The target is a UBA domain-containing protein from Panicoideae, possibly just one domain of it.

Target sequence: MVMYLRHPDAASKLLSSGFSLEDCTSRAQRLFKDDNHMLYSALTLLRQNIEIRQSFMTLEESYARGYIEYELKDSGML

Starting nanobody, numbered sequentially along the chain: QVQLVESGGGLVQAEGSLRLSCLVSGDIGSIYFIGWYRQAPGKQREFVARIFSNDKIFYADSVRGRFTISKDNSKKTLYLQMGSLQPEDTAVYYCRLFSRGIYWGQGTQVTVSS

Co-folded model of the target and the binder:
Amino acid sequence: MVMYLRHPDAASKLLSSGFSLEDCTSRAQRLFKDDNHMLYSALTLLRQNIEIRQSFMTLEESYARGYIEYELKDSGML
Amino acid sequence: QVQLVESGGGLVQAEGSLRLSCLVSGDIGSIYFIGWYRQAPGKQREFVARIFSNDKIFYADSVRGRFTISKDNSKKTLYLQMGSLQPEDTAVYYCRLFSRGIYWGQGTQVTVSS
């Protein structure tokens, strides 16, 4: 309960810079802006997987899109 | 041509320690990150630890403080030092590399008995 209902993304962002869902969303919107299907899939993956958010935000933008495409292909849920 | 070969798994008693190795070979190009994942029977594969080319390290909360990831570039080997092992750590452990693509090793079994 506590981790989701009152775990403000802003507070996590202050404690763990670069990992907020808000920052991930902004980056994904820039990287996938011309592909709405891919953007939706990327946002779903990022919302569900904190370690993928960590990698997505740690990688340089030039590699971050490709990384997400590989994770989607690899079915990050398995 | 990229190969990841895990080793060092085995049977260990609770509170014990084990060190896993992942040997990386082939034409891998630039490494962006390499890490460990695990999969227990009947469960989804989960992240354990990751080290990036800039040496930034992340751990899953369930292993933080007990496991230590490290690498030896001269041996092209990734390590996972696992301490304070519990039965819940029982799983097949996989090495995973992001370089020219994403690559997986074959896995090594770790079994922690009570």
């Amino acid at each position: 309960m506590v981790m989701y209902l009152r775990h403000p993304d802003a507070a996590s962002k202050l404690l763990s810079s670069g990992f907020s869902l808000e920052d991930c969303t902004s980056r994904a919107q820039r990287l996938f802006k011309d592909d709405n299907h891919m953007l939706y899939s990327a946002l779903t993956l990022l919302r569900q997987n904190i370690e993928i958010r960590q990698s997505f935000m740690t990688l340089e933008e030039s590699y971050a899109r490709g990384y997400i495409e590989y994770e989607l292909k690899d079915s990050g849920m398995l | 041509q990229v190969q990841l070969v895990e080793s060092g798994g085995g049977l260990v008693q609770a509170e014990g320690s084990l060190r896993l190795s992942c040997l990386v070979s082939g034409d891998i190009g630039s490494i962006y990150f390499i890490g460990w994942y695990r999969q227990a029977p009947g469960k989804q594969r989960e992240f354990v630890a990751r080290i990036f080319s800039n040496d930034k390290i992340f751990y899953a909360d369930s292993v933080r403080g007990r496991f230590t990831i490290s690498k030896d570039n001269s041996k092209k080997t990734l390590y996972l030092q696992m301490g304070s092992l519990q039965p819940e750590d029982t799983a097949v452990y996989y090495c995973r590399l992001f370089s020219r693509g994403i690559y997986w090793g074959q896995g090594t079994q770790v079994t922690v008995s009570s």

All structures and changes in binding described here are computed, not measured.

The first design makes F58W in CDR2, and its predicted annotation is affinity-neutral. Like phenylalanine, tryptophan lies against the target's Phe19 and Gln54, and it adds a hydrogen bond to target Thr58. Binder Lys56 also reaches that threonine, but binder Tyr32 loses its hydrogen bond to target Tyr63. The gains and the loss may cancel. The starting design remains the current lead.

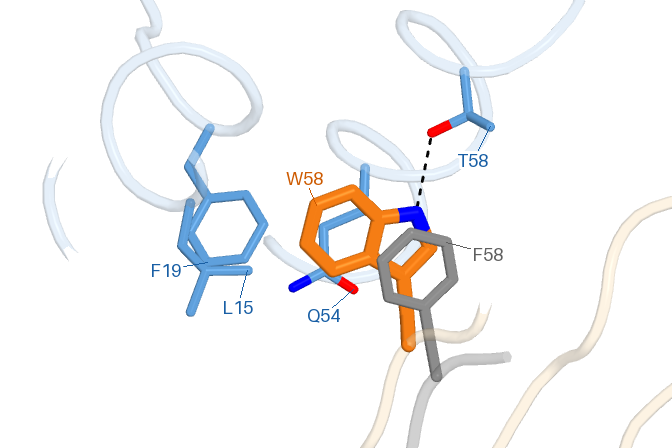
F58W beside target Leu15, Phe19, Gln54 and Thr58, with the old side chain gray, the new one orange and target residues blue. Throughout, dashed lines are the polar contacts of just the one model drawn; the description keeps to bonds found in a majority of the models.

The likely effect of R100G with I102N, both in CDR3, is that binding gets neither stronger nor weaker. Position 100 only grazes the target's Tyr70, as either arginine or glycine. Asn102 keeps the isoleucine's contact with Tyr70 but not with target Tyr67, and binder Arg96 loses its salt bridge to target Asp74. These contacts seem dispensable here, but neither edit is kept.

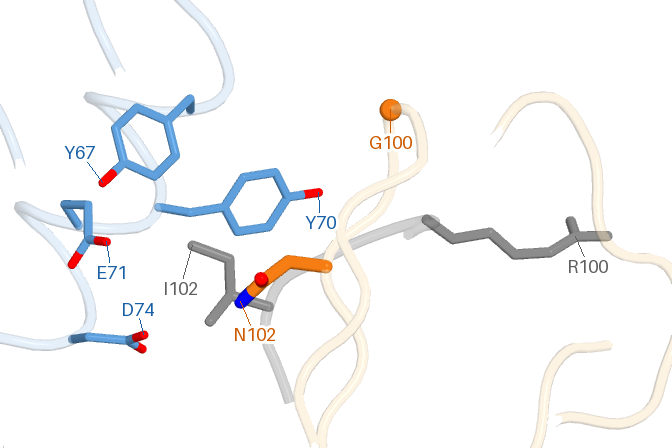
R100G and I102N with target Tyr67, Tyr70, Glu71 and Asp74.

Looking at R50E with F58Y, both in CDR2, the predicted binding verdict is strongly unfavorable. The binder cannot be placed reliably, so its new contacts are unknown. In the current lead, Arg50 hydrogen-bonds to the target's Ser55 and the backbone of its Glu51. A glutamate cannot donate those bonds and could repel Glu51, though the hydroxyl added at position 58 may share the blame.

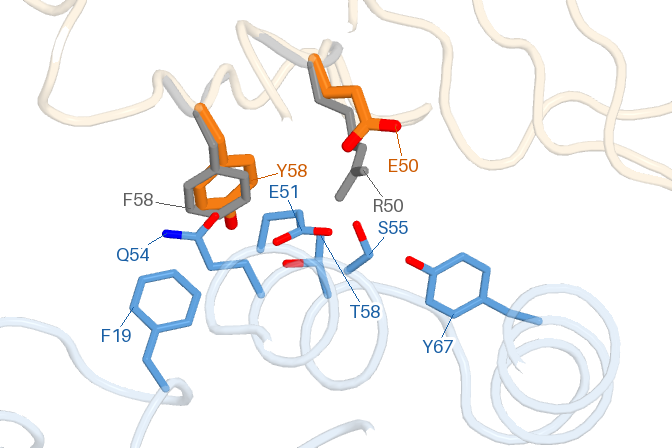
R50E and F58Y laid onto the earlier design's pose, with target Phe19, Glu51, Gln54, Ser55, Thr58 and Tyr67.

If you make F58S in CDR2 and F98W in CDR3, predicted binding goes down, and the pose becomes uncertain. Serine removes the ring that rests on the target's Phe19 and Gln54. Tryptophan puts extra bulk where Phe98 sits among target Leu59, Tyr67 and Tyr70. Either a gap at the first site or crowding at the second could be responsible.

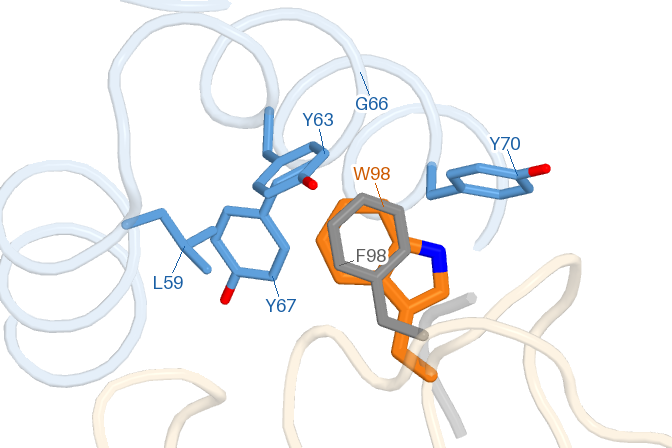
F98W with target Leu59, Tyr63, Gly66, Tyr67 and Tyr70.

Predicted affinity after Y32P, in CDR1, stands above that of the current lead. Proline gives up the tyrosine's hydrogen bond to target Tyr63 but still touches its side chain, and in a shifted pose binder Ser30 supplies the bond instead. Binder Arg50 settles against target Ser55, while binder Ile102 leaves target Tyr67 and meets Glu71. Proline restricts the backbone and may help seat the loop. This design becomes the current lead.

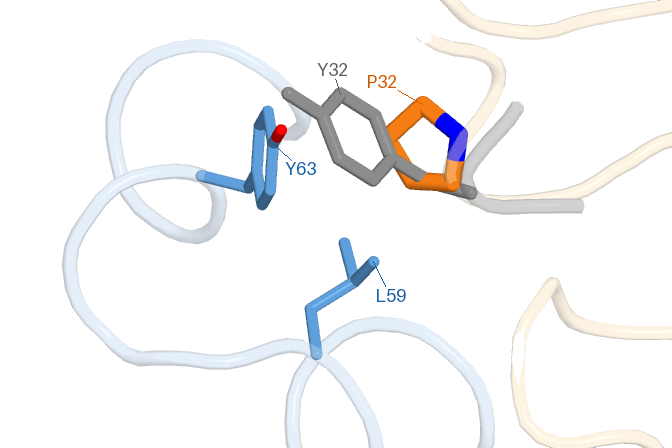
Y32P with target Leu59 and Tyr63.

P32Y with F33E, both in CDR1: a worse binder, by prediction. Phe33 lies against the target's Ser55, Leu59 and Tyr67, whereas glutamate only hydrogen-bonds to Ser55. The restored Tyr32 still touches target Tyr63, but the pose moves, breaking the Ser30 bond to Tyr63 and the Arg96 bridge to target Asp74. A charge probably suits this largely nonpolar patch poorly, although undoing the proline may cost something too.

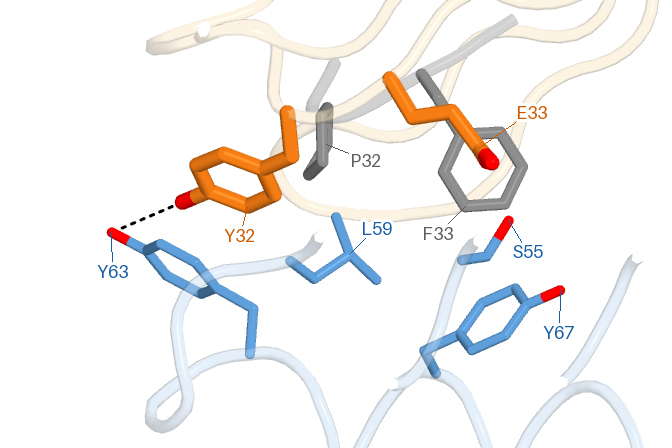
P32Y and F33E with target Ser55, Leu59, Tyr63 and Tyr67.

The predicted annotation for R96S, in CDR3, is affinity-reducing. Arginine forms salt bridges with the target's Glu71 and Asp74, while the short, uncharged serine makes no lasting contact. As the binder shifts, its framework Trp104 also loses a hydrogen bond to Asp74, and its Pro32 picks up target Leu59. The acidic pair appears to need a long, positively charged partner.

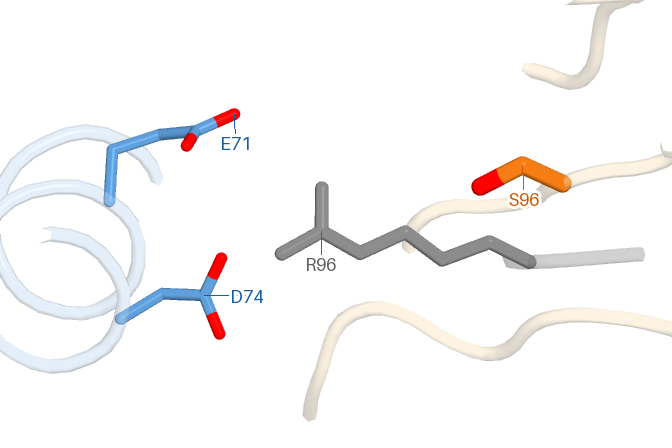
R96S with target Glu71 and Asp74.

The likely effect of F52L in CDR2 with I102V in CDR3 is that binding gets weaker. No dependable pose emerges. In the current lead, Phe52 covers the target's Ser55, Thr58 and Leu59, and Ile102 meets its Tyr70, Glu71 and Asp74. Both replacements stay hydrophobic but are smaller, so they may fill these sites less well. Their separate effects are unknown.

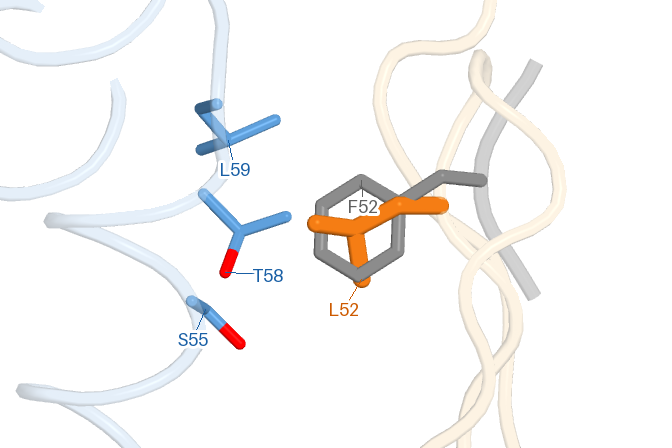
F52L with target Ser55, Thr58 and Leu59.

Looking at S30A with F33R, both in CDR1, the computed binding verdict is strongly unfavorable, with no trustworthy pose. Alanine cannot make the serine's hydrogen bond to target Tyr63, and arginine brings a charge to where Phe33 meets target Leu59 and Tyr67. Both charges have now fared badly at position 33, which suggests a nonpolar preference, though each came with another edit.

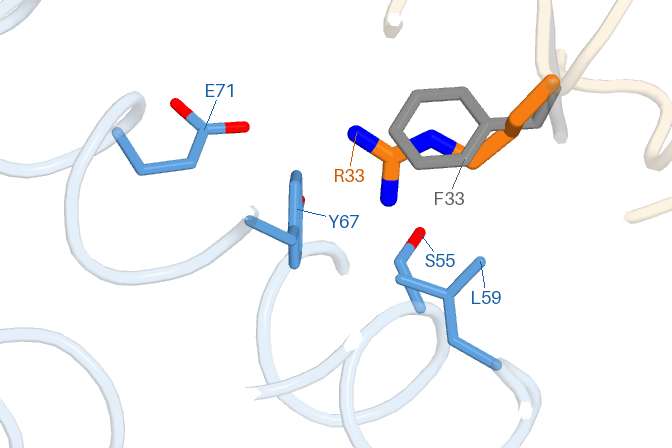
F33R laid onto the earlier design's pose, with target Ser55, Leu59, Tyr67 and Glu71.

If you make G29P and P32Y in CDR1, predicted binding stays put. Position 29 has no persistent target contact before or after. Tyr32 touches the target's Leu59 as well as Tyr63, but the pose shifts and binder Ser30 and Phe98 lose their contacts with Tyr63. Since proline alone outperformed tyrosine at position 32, Pro29 may compensate by stiffening the same loop. The current lead keeps Gly29 and Pro32.

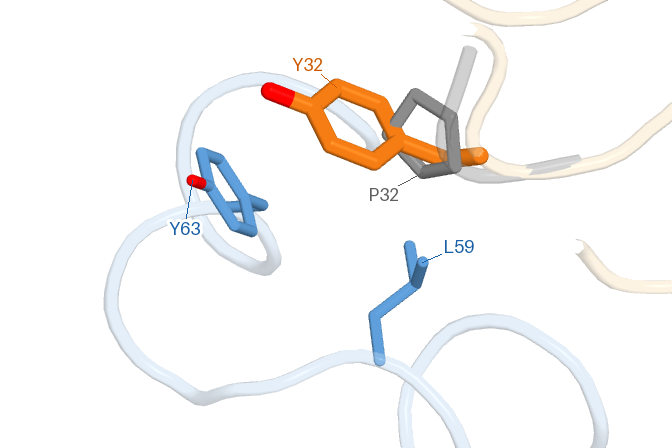
P32Y with target Leu59 and Tyr63.

Modelled affinity after S30K in CDR1 and F58R in CDR2 stands below that of the current lead. Lys30 only brushes the target's Tyr63, to which serine was hydrogen-bonded. Arg58 keeps contact with target Gln54 but loses Phe19. A flexible, charged side chain is probably a poor substitute for a ring beside Phe19, but either edit could contribute.

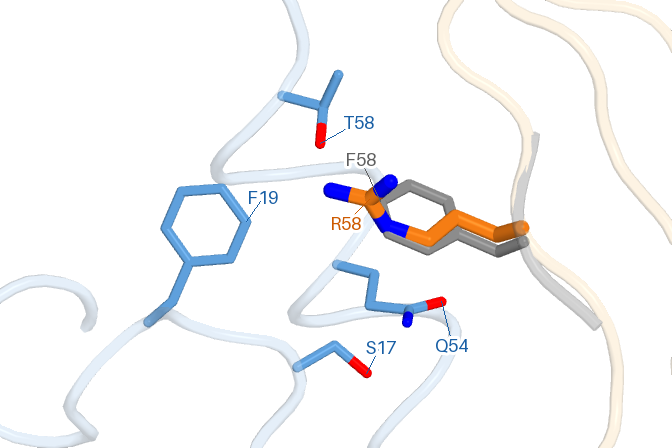
F58R with target Ser17, Phe19, Gln54 and Thr58.

F58V: a worse predicted binder. Valine no longer reaches the target's Phe19 and makes only glancing contact with its Gln54. This edit isolates position 58 and suggests that being hydrophobic is not enough there. The side chain seems to need the reach and broad face that phenylalanine and tryptophan offer.

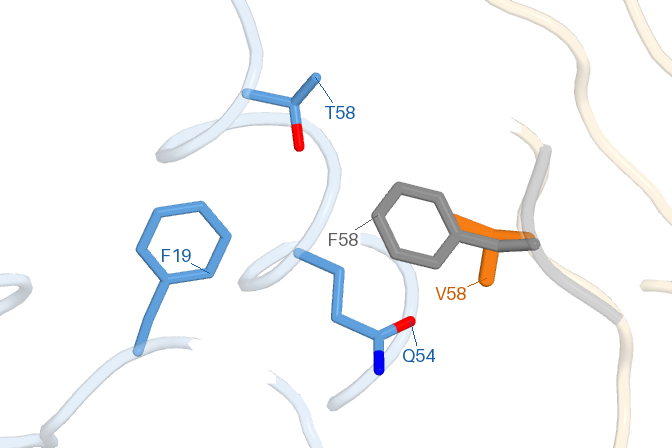
F58V with target Phe19, Gln54 and Thr58.

The computed annotation for F52Y with F58L, both in CDR2, is affinity-reducing. Tyr52 adds a hydrogen bond to the target's Ser55 and still touches Thr58, but it loses Leu59. Leu58 holds target Gln54 and misses Phe19, and the shifted pose loosens binder Arg50 against Ser55. The new bond apparently does not make up for the nonpolar contacts lost across the pair.

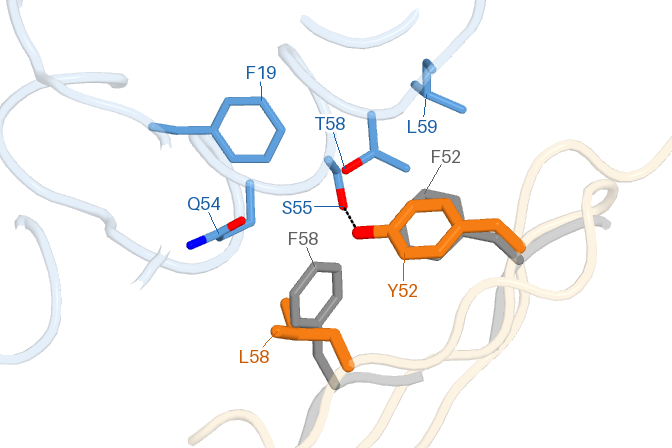
F52Y and F58L with target Phe19, Gln54, Ser55, Thr58 and Leu59.

The likely effect of R96P with I102H, both in CDR3, is that binding gets much weaker. The complex cannot be modelled with confidence. Proline removes the charge that pairs with the target's Glu71 and Asp74, already predicted to matter from R96S, and may distort the base of the loop. The share due to histidine, replacing the isoleucine beside target Tyr70, cannot be separated out.

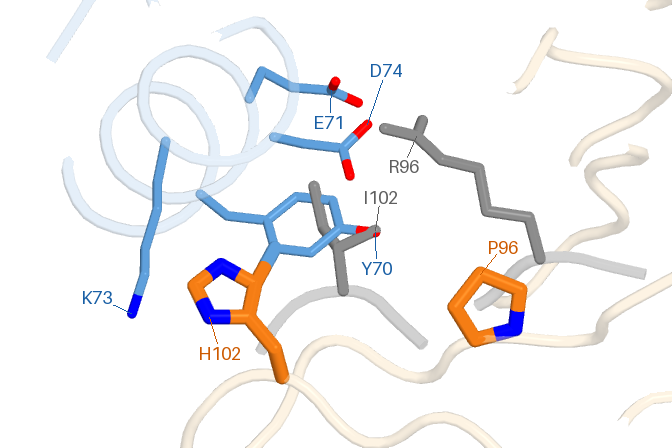
R96P and I102H with target Tyr70, Glu71, Lys73 and Asp74.

Looking at F52A, the predicted binding verdict is unfavorable. Alanine keeps no stable contact where phenylalanine spanned the target's Ser55, Thr58 and Leu59. The pose changes, and binder Phe98 comes away from target Leu59 and Tyr63. The ring at position 52 therefore seems to help position the binder as well as cover its own patch.

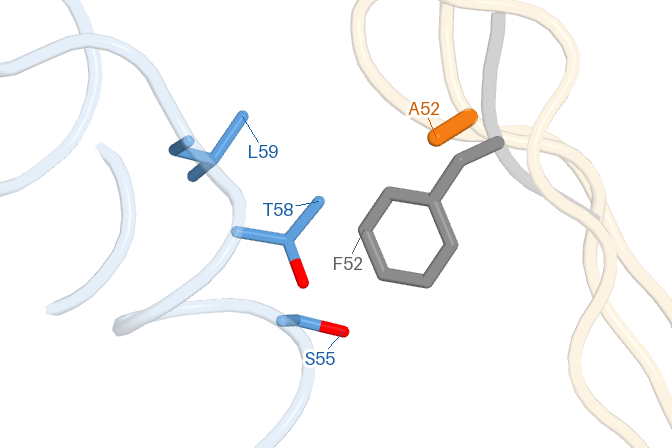
F52A with target Ser55, Thr58 and Leu59.

If you make F52V, expected binding goes down. Valine retains the target's Thr58 and Leu59 but not Ser55. The binder moves so that its Phe33 and Phe98 both leave Leu59, despite new contacts from Phe98 to target Gly66 and from Arg50 to target Glu51. As with alanine, a smaller side chain seems to unsettle the aromatic cluster around Leu59.

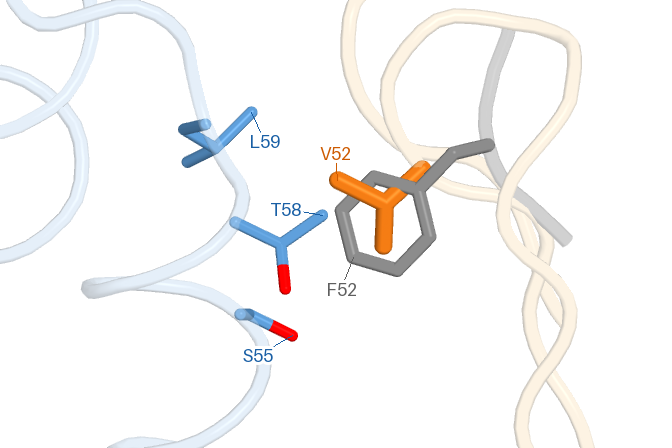
F52V with target Ser55, Thr58 and Leu59.

Predicted affinity after R50K in CDR2 and I102S in CDR3 stands above that of the current lead. Lys50 keeps the hydrogen bond to target Ser55 and replaces arginine's bond to the backbone of target Glu51 with a salt bridge to its side chain. In the shifted pose, binder framework Tyr37 also hydrogen-bonds to Glu51, and Pro32 reaches target Leu59.

Ser102 touches only target Tyr70, while binder Arg96 loses target Asp74 and Phe98 loses target Leu59 and Tyr70. Better pairing around Glu51 plausibly outweighs these losses, though neither edit is tested alone. Both carry forward into the new current lead.

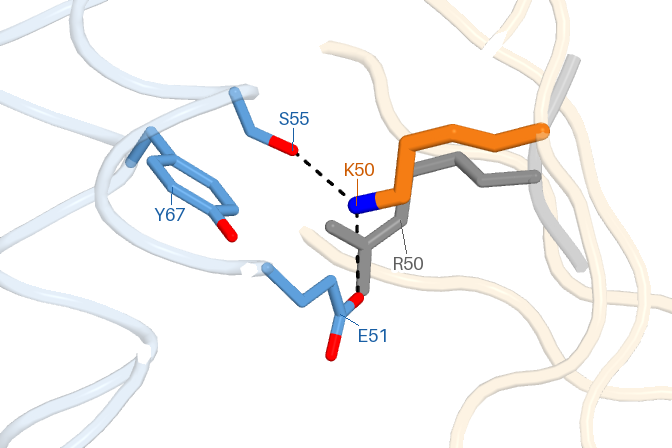
R50K with target Glu51, Ser55 and Tyr67.

S30P in CDR1 with S102M in CDR3: a better predicted binder. Pro30 gives up the hydrogen bond to target Tyr63 and just skims it. Met102 stretches across the target's Tyr67 and Tyr70, binder Arg96 regains target Asp74, and Phe98 returns to target Leu59 and Tyr70. The flexible, nonpolar methionine may fit the tyrosines well, and proline may steady CDR1, but the credit cannot be divided. Both edits are kept.

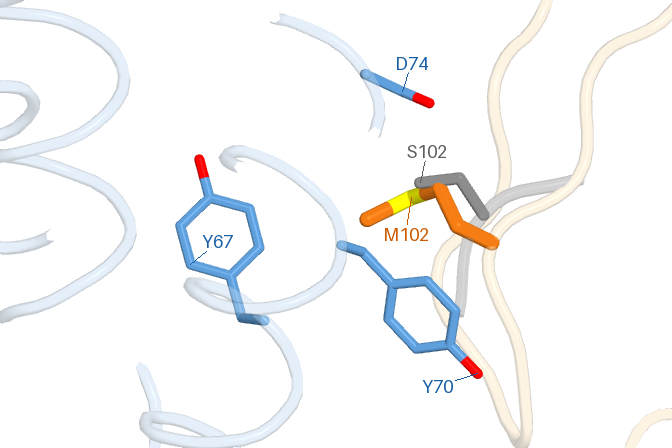
S102M with target Tyr67, Tyr70 and Asp74, with the old binder laid onto the new pose.

This last design is the best overall. It differs from the start by S30P, Y32P, R50K and I102M, is predicted to bind far better, and has a confidently modelled interface.

Final sequence: QVQLVESGGGLVQAEGSLRLSCLVSGDIGPIPFIGWYRQAPGKQREFVAKIFSNDKIFYADSVRGRFTISKDNSKKTLYLQMGSLQPEDTAVYYCRLFSRGMYWGQGTQVTVSS

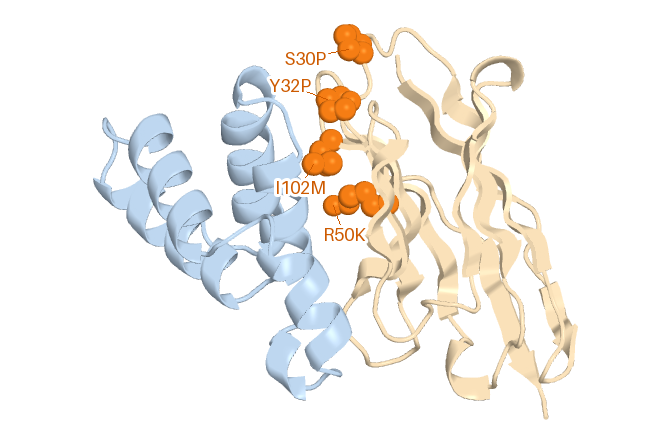
The whole final complex, with the target pale blue, the binder pale orange and side chains that differ from the start as orange spheres.

Against this mostly helical site, the predictions favor an aromatic core with positive charges on either side. Binder Phe33, Phe52 and Phe98 gather around target Leu59, with Phe52 also covering Ser55 and Thr58, and Phe98 meeting the target's Tyr63, Tyr67 and Tyr70. Binder position 58 needs a large ring, phenylalanine or tryptophan, to reach target Phe19 and Gln54. On one side, binder Arg96 pairs with target Glu71 and Asp74. On the other, Lys50 pairs with target Glu51, supported by the binder's framework Tyr37 and Phe47.

The edges allow more choice. Proline is favored at binder position 32, beside target Tyr63, and the best design also has proline at 30, so a hydrogen bond from there to Tyr63 appears optional. Binder position 102 accepts several side chains, with methionine in the best combination.

The predictions argue against shrinking the binder's rings at 52 or 58 and against removing Arg96. On the weaker evidence of paired edits, they also disfavor a charge at 33 and an acid at 50, facing the target's Glu51.